# Mutations in a minibinder against a Halorhodospira hydrolase

An arginine on one of the target's helices stands out at this site, meeting both glutamates and isoleucines of the starting binder. The target is a HAD-superfamily hydrolase (subfamily IA, variant 1) from Halorhodospira, possibly one domain of it, and the binder is a helical protein of 68 residues. All structures and binding effects described here are computed, not measured.

Target sequence: MIRPPLRALTFDLDDTLWSVDDVLAAAEQTLHDYLRDAYPVVAERFDPDTMRQLRRELAAARPELTRNATTLRRATMAEIARSCGIDGAAAERFVEQTFAVFLEARQSRVAPFPEVLPALRDLAGRFRIGVITNGNADVYRTELGPYVHFVVRGVDIDIPKPEPEIFALACEHAGAPPGEVLHVGDDPDSDAAGALAAGMQAALICRYGPPEPSHGVPDCLMVPDMAALRRAILRSVDASVDADG

Starting binder: MPYYYSYFELRRIYRKLRAKARKAKDREKAERLLEEFKRLLETRDPNELIRVIEEFVRAIEELAAEPR

This is the structural model for those sequences.
Amino acid sequence: MIRPPLRALTFDLDDTLWSVDDVLAAAEQTLHDYLRDAYPVVAERFDPDTMRQLRRELAAARPELTRNATTLRRATMAEIARSCGIDGAAAERFVEQTFAVFLEARQSRVAPFPEVLPALRDLAGRFRIGVITNGNADVYRTELGPYVHFVVRGVDIDIPKPEPEIFALACEHAGAPPGEVLHVGDDPDSDAAGALAAGMQAALICRYGPPEPSHGVPDCLMVPDMAALRRAILRSVDASVDADG
Amino acid sequence: MPYYYSYFELRRIYRKLRAKARKAKDREKAERLLEEFKRLLETRDPNELIRVIEEFVRAIEELAAEPR
């Protein structure tokens, strides 16, 4: 149950407001198309599937890189350069060029789930709206941008969810104590458990069904989508006004 | 439990595969594959699962894509 008062809502992005798989697949294909033109030897050795697998292998071998999705992707491109004999300043240019291509494509390919925009529009009329993301999306470039009052990106500060410092910073931007901020995300650990541990309220968007009991289930509101979330928030706020009044 | 990006990603992948498996025509085969994925995830050795993850994803997606 959501507990009034609420002053602000914070939202995760990937898999909460849009499908991350579709966004990344399109961006990775755009990157590969760029490589076919600019670095054909690289494009013959690596395609989107093998680049993704290398990223996962690098994350497993060097877990410290997983703290920052930008760092991990840049490290992946550096490894690709090395394996293709691109060294020194040329490797640095390769990483900068290829990451910029990926990042631009990643920003331009966002398509929010259909119910997100109407729900966020309504909620922005009642609450400050923030974003807390571990990814590198720029929400202001999406149709959701007009309704977002502040953004905290883990990649900008090298502090990812569920670390308490990113939540504390977000509450600072919200101008509200943690207990009056509701964090909404799809991940039971980095979003829900992290926000609760930071003293915030939490809601879990269960787009692919609830967490497995054996994986730990956070003690928070669970809804299937943003339309259901909007209804739950507004019912709680309206019931609180009636009880007070 | 420690919160590492690769572990959270694998649990997220599991939930997505679970949703697809519920729609599979051969649900028994899809459920068996899903249980093996779950077993590997729950052994706390994500490196083993990472090495075979694309095989599991492909197999379940093919079962979910069969015509009705």

The arginine is target Arg56, which faces the binder's third helix. The first helix lays basic residues along the target's acidic loops. Each candidate is compared with the reference, the best design so far.

(1) Binder Arg18 to Trp is combined with Asn47 to Leu. The arginine hydrogen-bonds to the backbone of target Tyr208, Gly209 and Pro210 and forms a salt bridge with Glu212, while the asparagine grazes target Ala60. Predicted binding is much weaker, with no reliable placement of the binder. Tryptophan cannot supply arginine's charge or fan of hydrogen-bond donors, a plausible cause, though Leu47 may contribute.

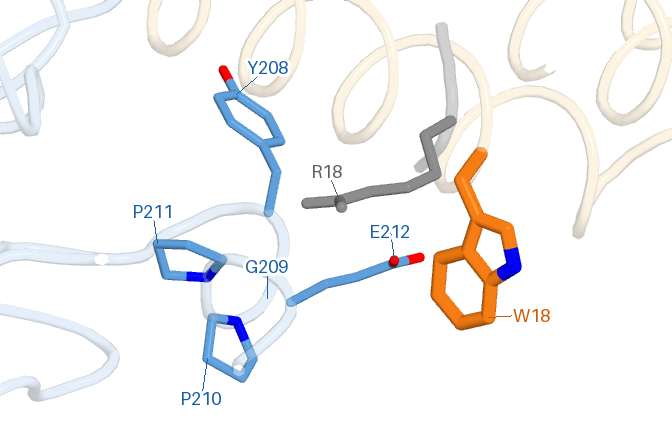
Arg18 to Trp beside target Tyr208 through Glu212, with the old side chain gray, the new one orange and target residues blue. Each close-up shows one of several predicted models, with close polar atoms joined by dashes; some don't hold up in repeat predictions, and the text doesn't count them.

(2) Binder Arg15 to Glu accompanies Lys16 to Arg. Arg15 rests against target Pro188; Lys16 pairs with target Asp15 and Asp21 and touches Tyr208. The calculation strongly disfavors the candidate and finds no dependable pose. Reversing a charge near so many aspartates is the likelier problem, although the bulkier Arg16 is not tested alone.

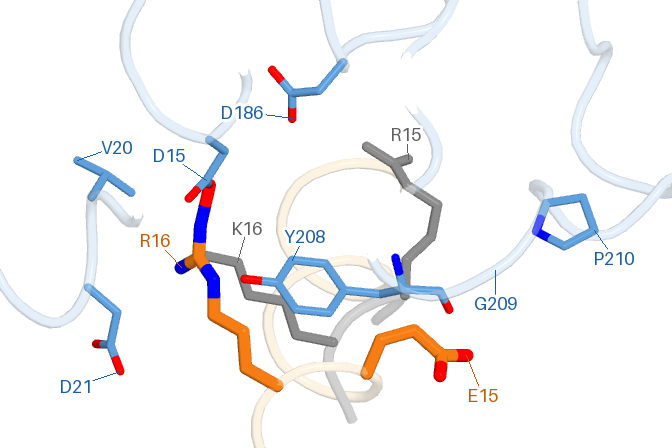
Arg15 to Glu and Lys16 to Arg, with target residues including Asp15, Asp21, Asp186 and Tyr208.

(3) The binder mutations are Phe8 to Tyr, at a ring lying against target Asp189 and Ser190, and Arg18 to His, at the residue holding the target's Tyr208–Glu212 loop. Again predicted binding is far weaker, and the pose is uncertain. Histidine is probably too short and too weakly charged to replace arginine, but the added hydroxyl could also matter.

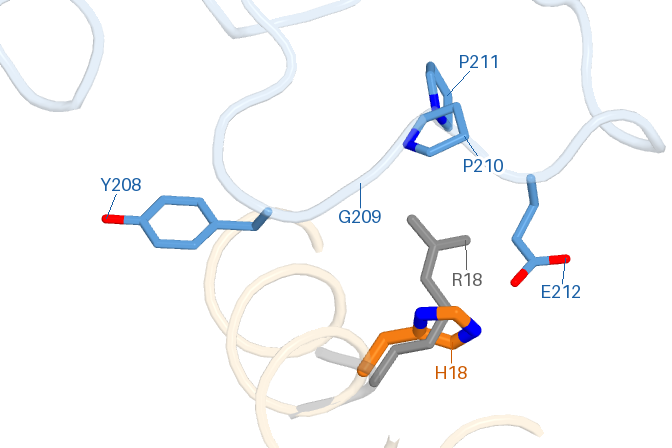
Arg18 to His beside target Tyr208 through Glu212.

(4) Binder Glu42 to Asp shortens a side chain hydrogen-bonded to target Ser214 and His215, and Asn47 to Ser trims the marginal contact with target Ala60. This pair is favored by the calculation and becomes the reference. Asp42 keeps the His215 bond, while Ser47 has no persistent partner. Binder Lys38 trades its salt bridge with target Glu212 for packing there and a hydrogen bond to Ser214. These small rearrangements do not clearly explain the gain.

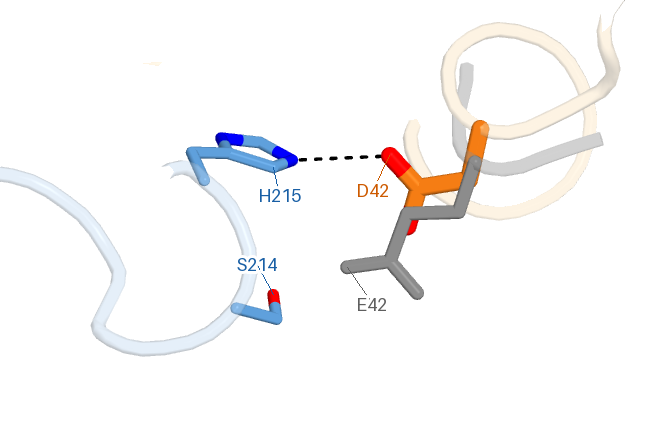
Glu42 to Asp with target Ser214 and His215.

(5) Binder Arg18 to Gln alters the loop contact, and Glu54 to Asp shortens a residue that bridges to target Arg52 and Arg56 near the like-charged Asp49. Predicted binding is weaker. Gln18 retains only a hydrogen bond to target Glu212, and Asp54 reaches only Arg56. Binder Tyr14 also leaves Glu212. Lost reach at either position, or lost charge at 18, could be responsible.

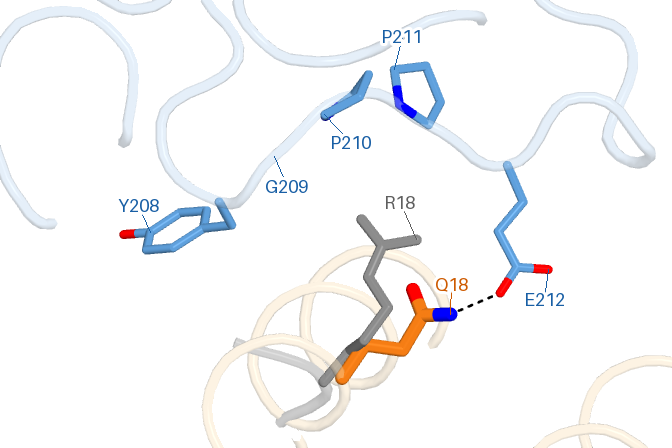
Arg18 to Gln beside target Tyr208 through Glu212.

(6) Binder Arg11 to Ser is paired with Tyr14 to His. Arg11 forms a salt bridge with target Asp189 and contacts His215; Tyr14 hydrogen-bonds to target Glu212 and leans on it and His215. The result is heavily disfavored by the calculation, and no trustworthy pose emerges. Shrinking both residues presumably strips this helix face of charge pairing and packing together.

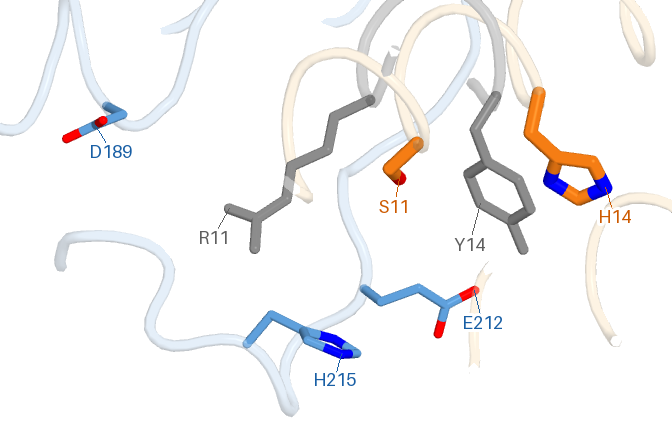
Arg11 to Ser and Tyr14 to His with target Asp189, Glu212 and His215.

(7) Binder Tyr3 to Phe changes a residue with no stable contact, while Ile50 to Glu changes one that packs against target Arg56 and makes a backbone hydrogen bond to Gln53. The calculation disfavors the pair. The binder shifts, Phe3 brushes target Ala60, and Glu50 finds no lasting partner. Binder Glu9 loses its salt bridges to target Arg55 and Arg56. Position 50 may need nonpolar packing more than a complementary charge.

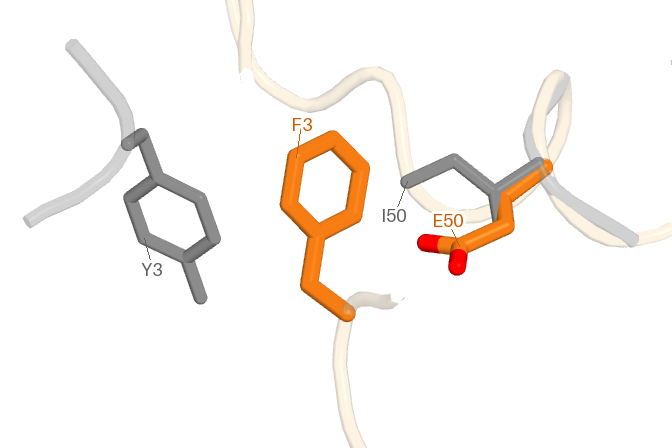
Ile50 to Glu and Tyr3 to Phe, with the old binder laid onto the new pose and no target residue near enough to draw.

(8) At the start of the first helix, binder Tyr7 to Pro joins Phe8 to Glu. Tyr7 has no steady partner, and Phe8 contacts target Pro162, Asp189 and Ser190. Predicted binding is stronger, so both mutations enter the reference. Pro7 stays off the target, and Glu8 packs against target Asp189 despite their like charges. The pose moves, bringing binder Tyr3 onto target Gln53, Arg56 and Glu57. Proline and glutamate both suit a helix's first turn, so the benefit may be indirect.

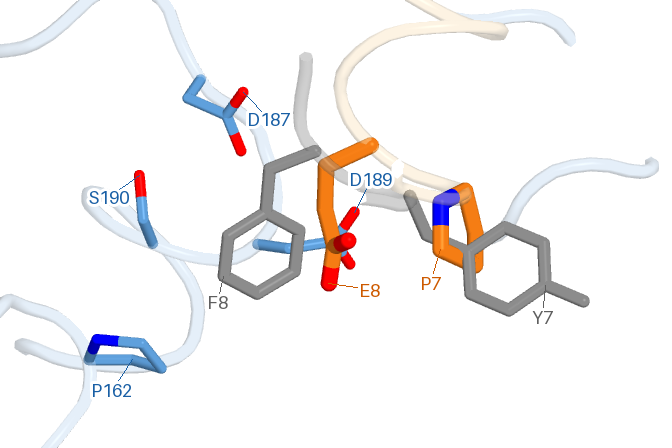
Phe8 to Glu and Tyr7 to Pro with target Pro162, Asp187, Asp189 and Ser190.

(9) Binder Ile13 to Val and Glu62 to Arg both involve residues without regular target contact. Predicted binding is essentially unchanged, and the reference stays. Neither replacement engages the target, which fits the neutral result, though binder Glu8 now also lies near target Asp187.

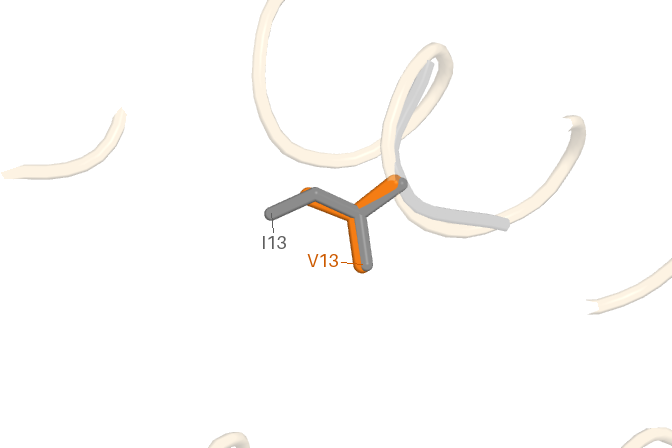
Ile13 to Val, with no target residue near enough to draw.

(10) In the binder's N-terminal loop, Pro2 to Gly accompanies Tyr4 to Glu. Pro2 skims target Arg56, Glu57 and Ala60; Tyr4 packs on target Ala59, Ala60 and Thr66 and hydrogen-bonds through its backbone to Arg56. The candidate is disfavored by the calculation. Gly2 is disengaged, Glu4 only grazes target Arg56 and Ala59, and binder Tyr3 leaves target Gln53 and Glu57. A more flexible loop may be unable to make up for the lost ring contacts.

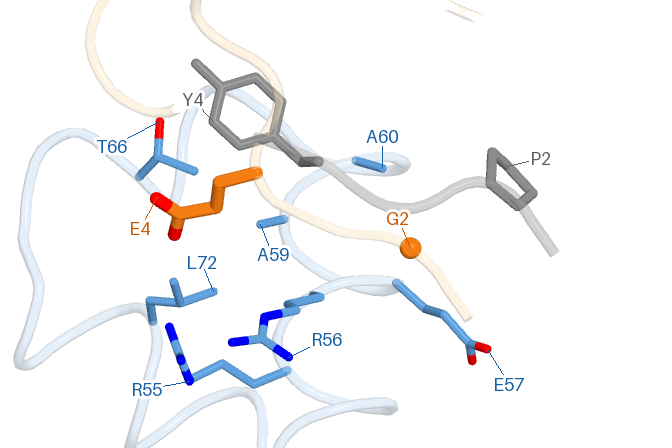
Tyr4 to Glu and Pro2 to Gly, with target residues including Arg56, Ala59, Ala60 and Thr66.

(11) Binder Tyr3 to Lys and Tyr5 to Leu replace two rings that contact target Arg56, with Tyr3 also covering Gln53 and Glu57. Predicted binding falls sharply. Lys3 lightly touches target Pro63 and Thr66, Leu5 has no steady contact, and binder Tyr4 loses its hydrogen bonds to Arg56. Aromatic rings pack well against arginine, and removing both probably unseats the loop.

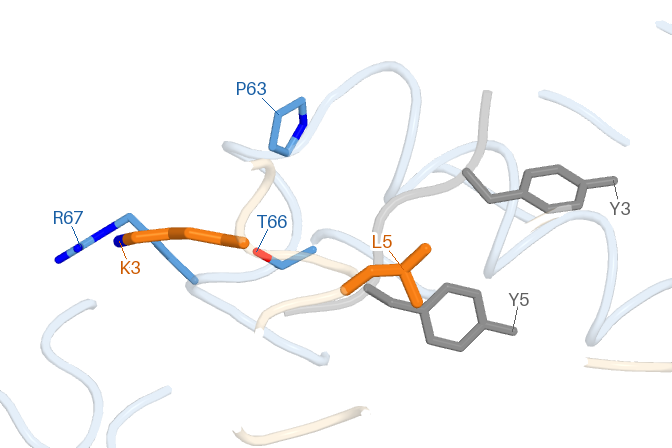
Tyr3 to Lys and Tyr5 to Leu near target Pro63, Thr66 and Arg67, with the old binder laid onto the new pose.

(12) Binder Tyr4 to Glu returns, now with Phe37 to Tyr. Tyr4 still lies along target Arg56, Ala59, Ala60 and Thr66, while Phe37 has no stable target contact. The calculation favors this combination, which becomes the reference. In a shifted pose, Glu4 forms a salt bridge with target Arg73 and packs on Ala69. Binder Pro2 settles on target Leu24 and Ala25, and binder Tyr3 exchanges its packing for a backbone hydrogen bond to target Arg55. The contrast with candidate 10 suggests that Glu4 needs Pro2 to seat the loop, although Tyr37 could help from outside the interface.

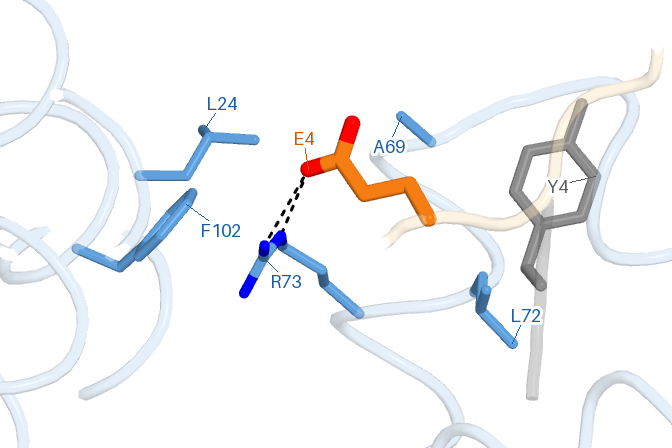
Tyr4 to Glu among target Leu24, Ala69, Leu72, Arg73 and Phe102, with the old binder laid onto the new pose.

(13) Binder Arg11 to Tyr and Arg15 to Leu remove two charges. Arg11 now pairs with target Asp187 and Asp189, and Arg15 with target Asp186 and Asp187. Predicted binding is weaker by a wide margin. Tyr11 packs on target Pro188 and His215 and bonds to the Glu212 backbone, while Leu15 only skims the target's Tyr208 loop. These contacts apparently cannot replace salt bridges to the aspartate cluster.

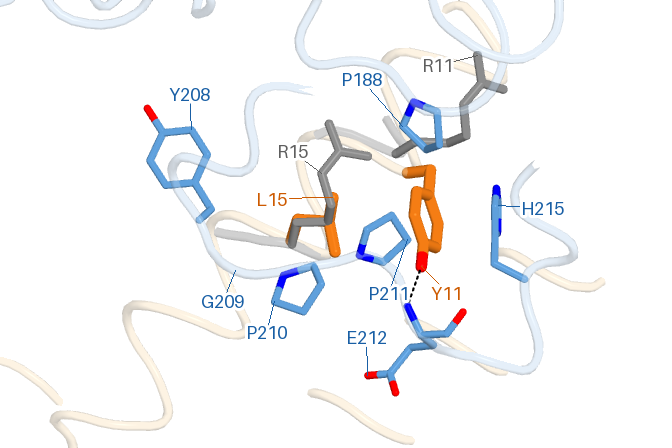
Arg11 to Tyr and Arg15 to Leu with target Pro188, Tyr208 through Glu212, and His215.

(14) Binder Glu54 to Pro, at the salt bridge to target Arg56, comes with Glu62 to Arg, away from the interface. The pair is strongly disfavored by the calculation. Pro54 merely packs on Arg56, the pose shifts, and binder Pro2 and Tyr3 lose their hold on target Leu24, Ala25 and Arg55. Since Arg62 is tolerated in candidate 9, suspicion falls on proline, which removes a charge and can distort the helix.

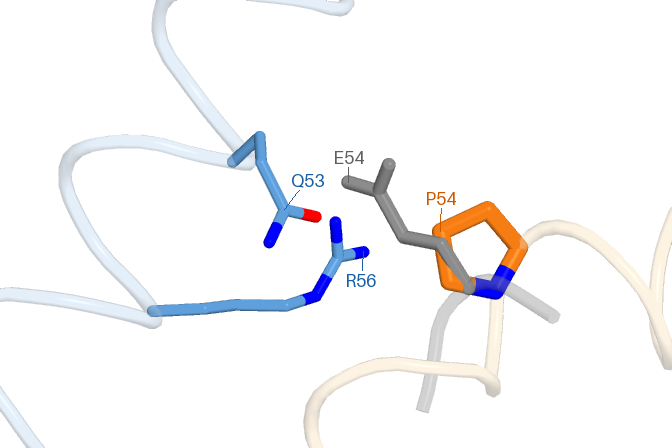
Glu54 to Pro with target Gln53 and Arg56.

(15) Binder Ser6 to Ala changes a slight contact with target Thr66, and Ile50 to Met changes a residue nestled against target Arg56, Ala59 and Ala60. Much weaker binding is predicted. Ala6 has no steady partner, Met50 keeps only Arg56, and the binder moves, again releasing Pro2 and Tyr3. Isoleucine's branched shape may fit better, or Ser6 may be needed to cap the first helix.

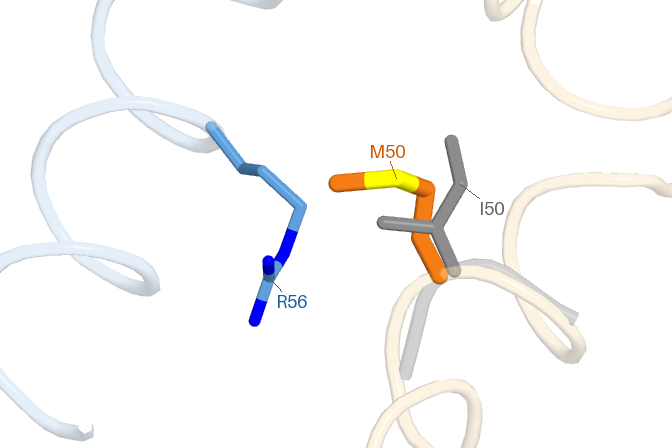
Ile50 to Met with target Arg56, the old binder laid onto the new pose.

(16) Binder Arg27 to Lys, which involves no steady target contact, is combined with Glu54 to Pro at the bridge to target Arg56. The calculation disfavors this candidate by a large margin. Lys27 remains uninvolved, Pro54 packs on Arg56, and the shifted binder loses the same N-terminal contacts. A repeat of candidate 14's result with a different partner points to the proline.

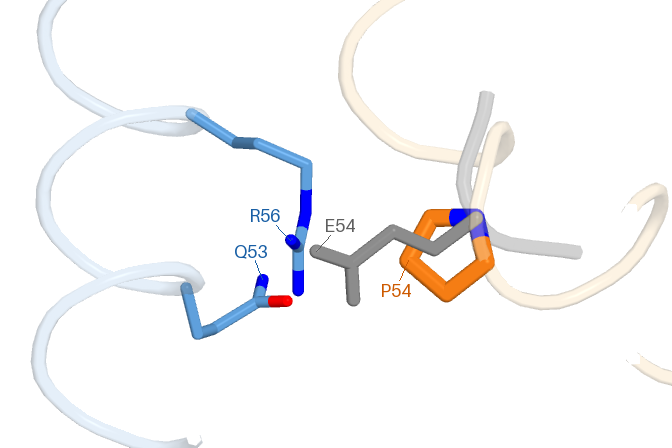
Glu54 to Pro beside target Gln53 and Arg56.

The best design is candidate 12, with much stronger predicted binding than the start and a confidently modelled interface. It carries Tyr4 to Glu, Tyr7 to Pro, Phe8 to Glu, Phe37 to Tyr, Glu42 to Asp and Asn47 to Ser.

Final binder: MPYEYSPEELRRIYRKLRAKARKAKDREKAERLLEEYKRLLDTRDPSELIRVIEEFVRAIEELAAEPR

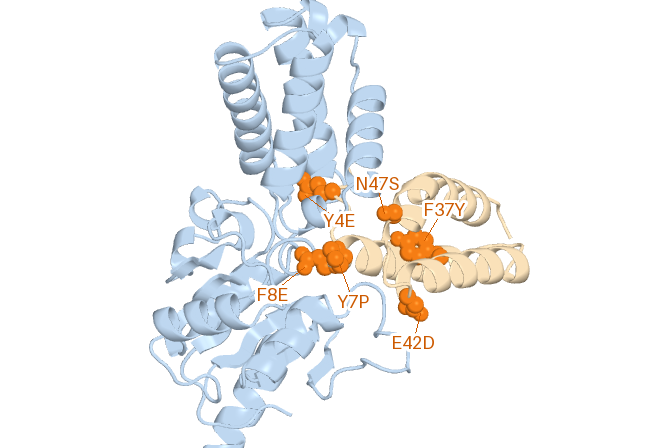
The whole final complex, with the target pale blue, the binder pale orange and side chains that differ from the start as orange spheres.

Although every mutation is tested in a pair, the predictions consistently favor long, basic side chains on the binder's first helix. Arg11, Arg12, Arg15 and Lys16 meet target Asp15, Asp21, Asp186, Asp187 and Asp189, while binder Arg18 and Tyr14 hold the target's Tyr208–Glu212 loop. Binder Glu8 fits among these charges, hydrogen-bonding to target Asn134 and Ser190 in the final pose.

Around target Arg56, the predictions favor a branched nonpolar residue at binder position 50, glutamate at 54 and an aromatic ring at 5. They also favor binder Pro2 on target Leu24 and Ala25, together with binder Glu4 opposite target Arg73. They weigh against removing or reversing the first helix's positive charges, loosening the N-terminal loop or stripping both Tyr3 and Tyr5, and placing proline at 54, within the third helix.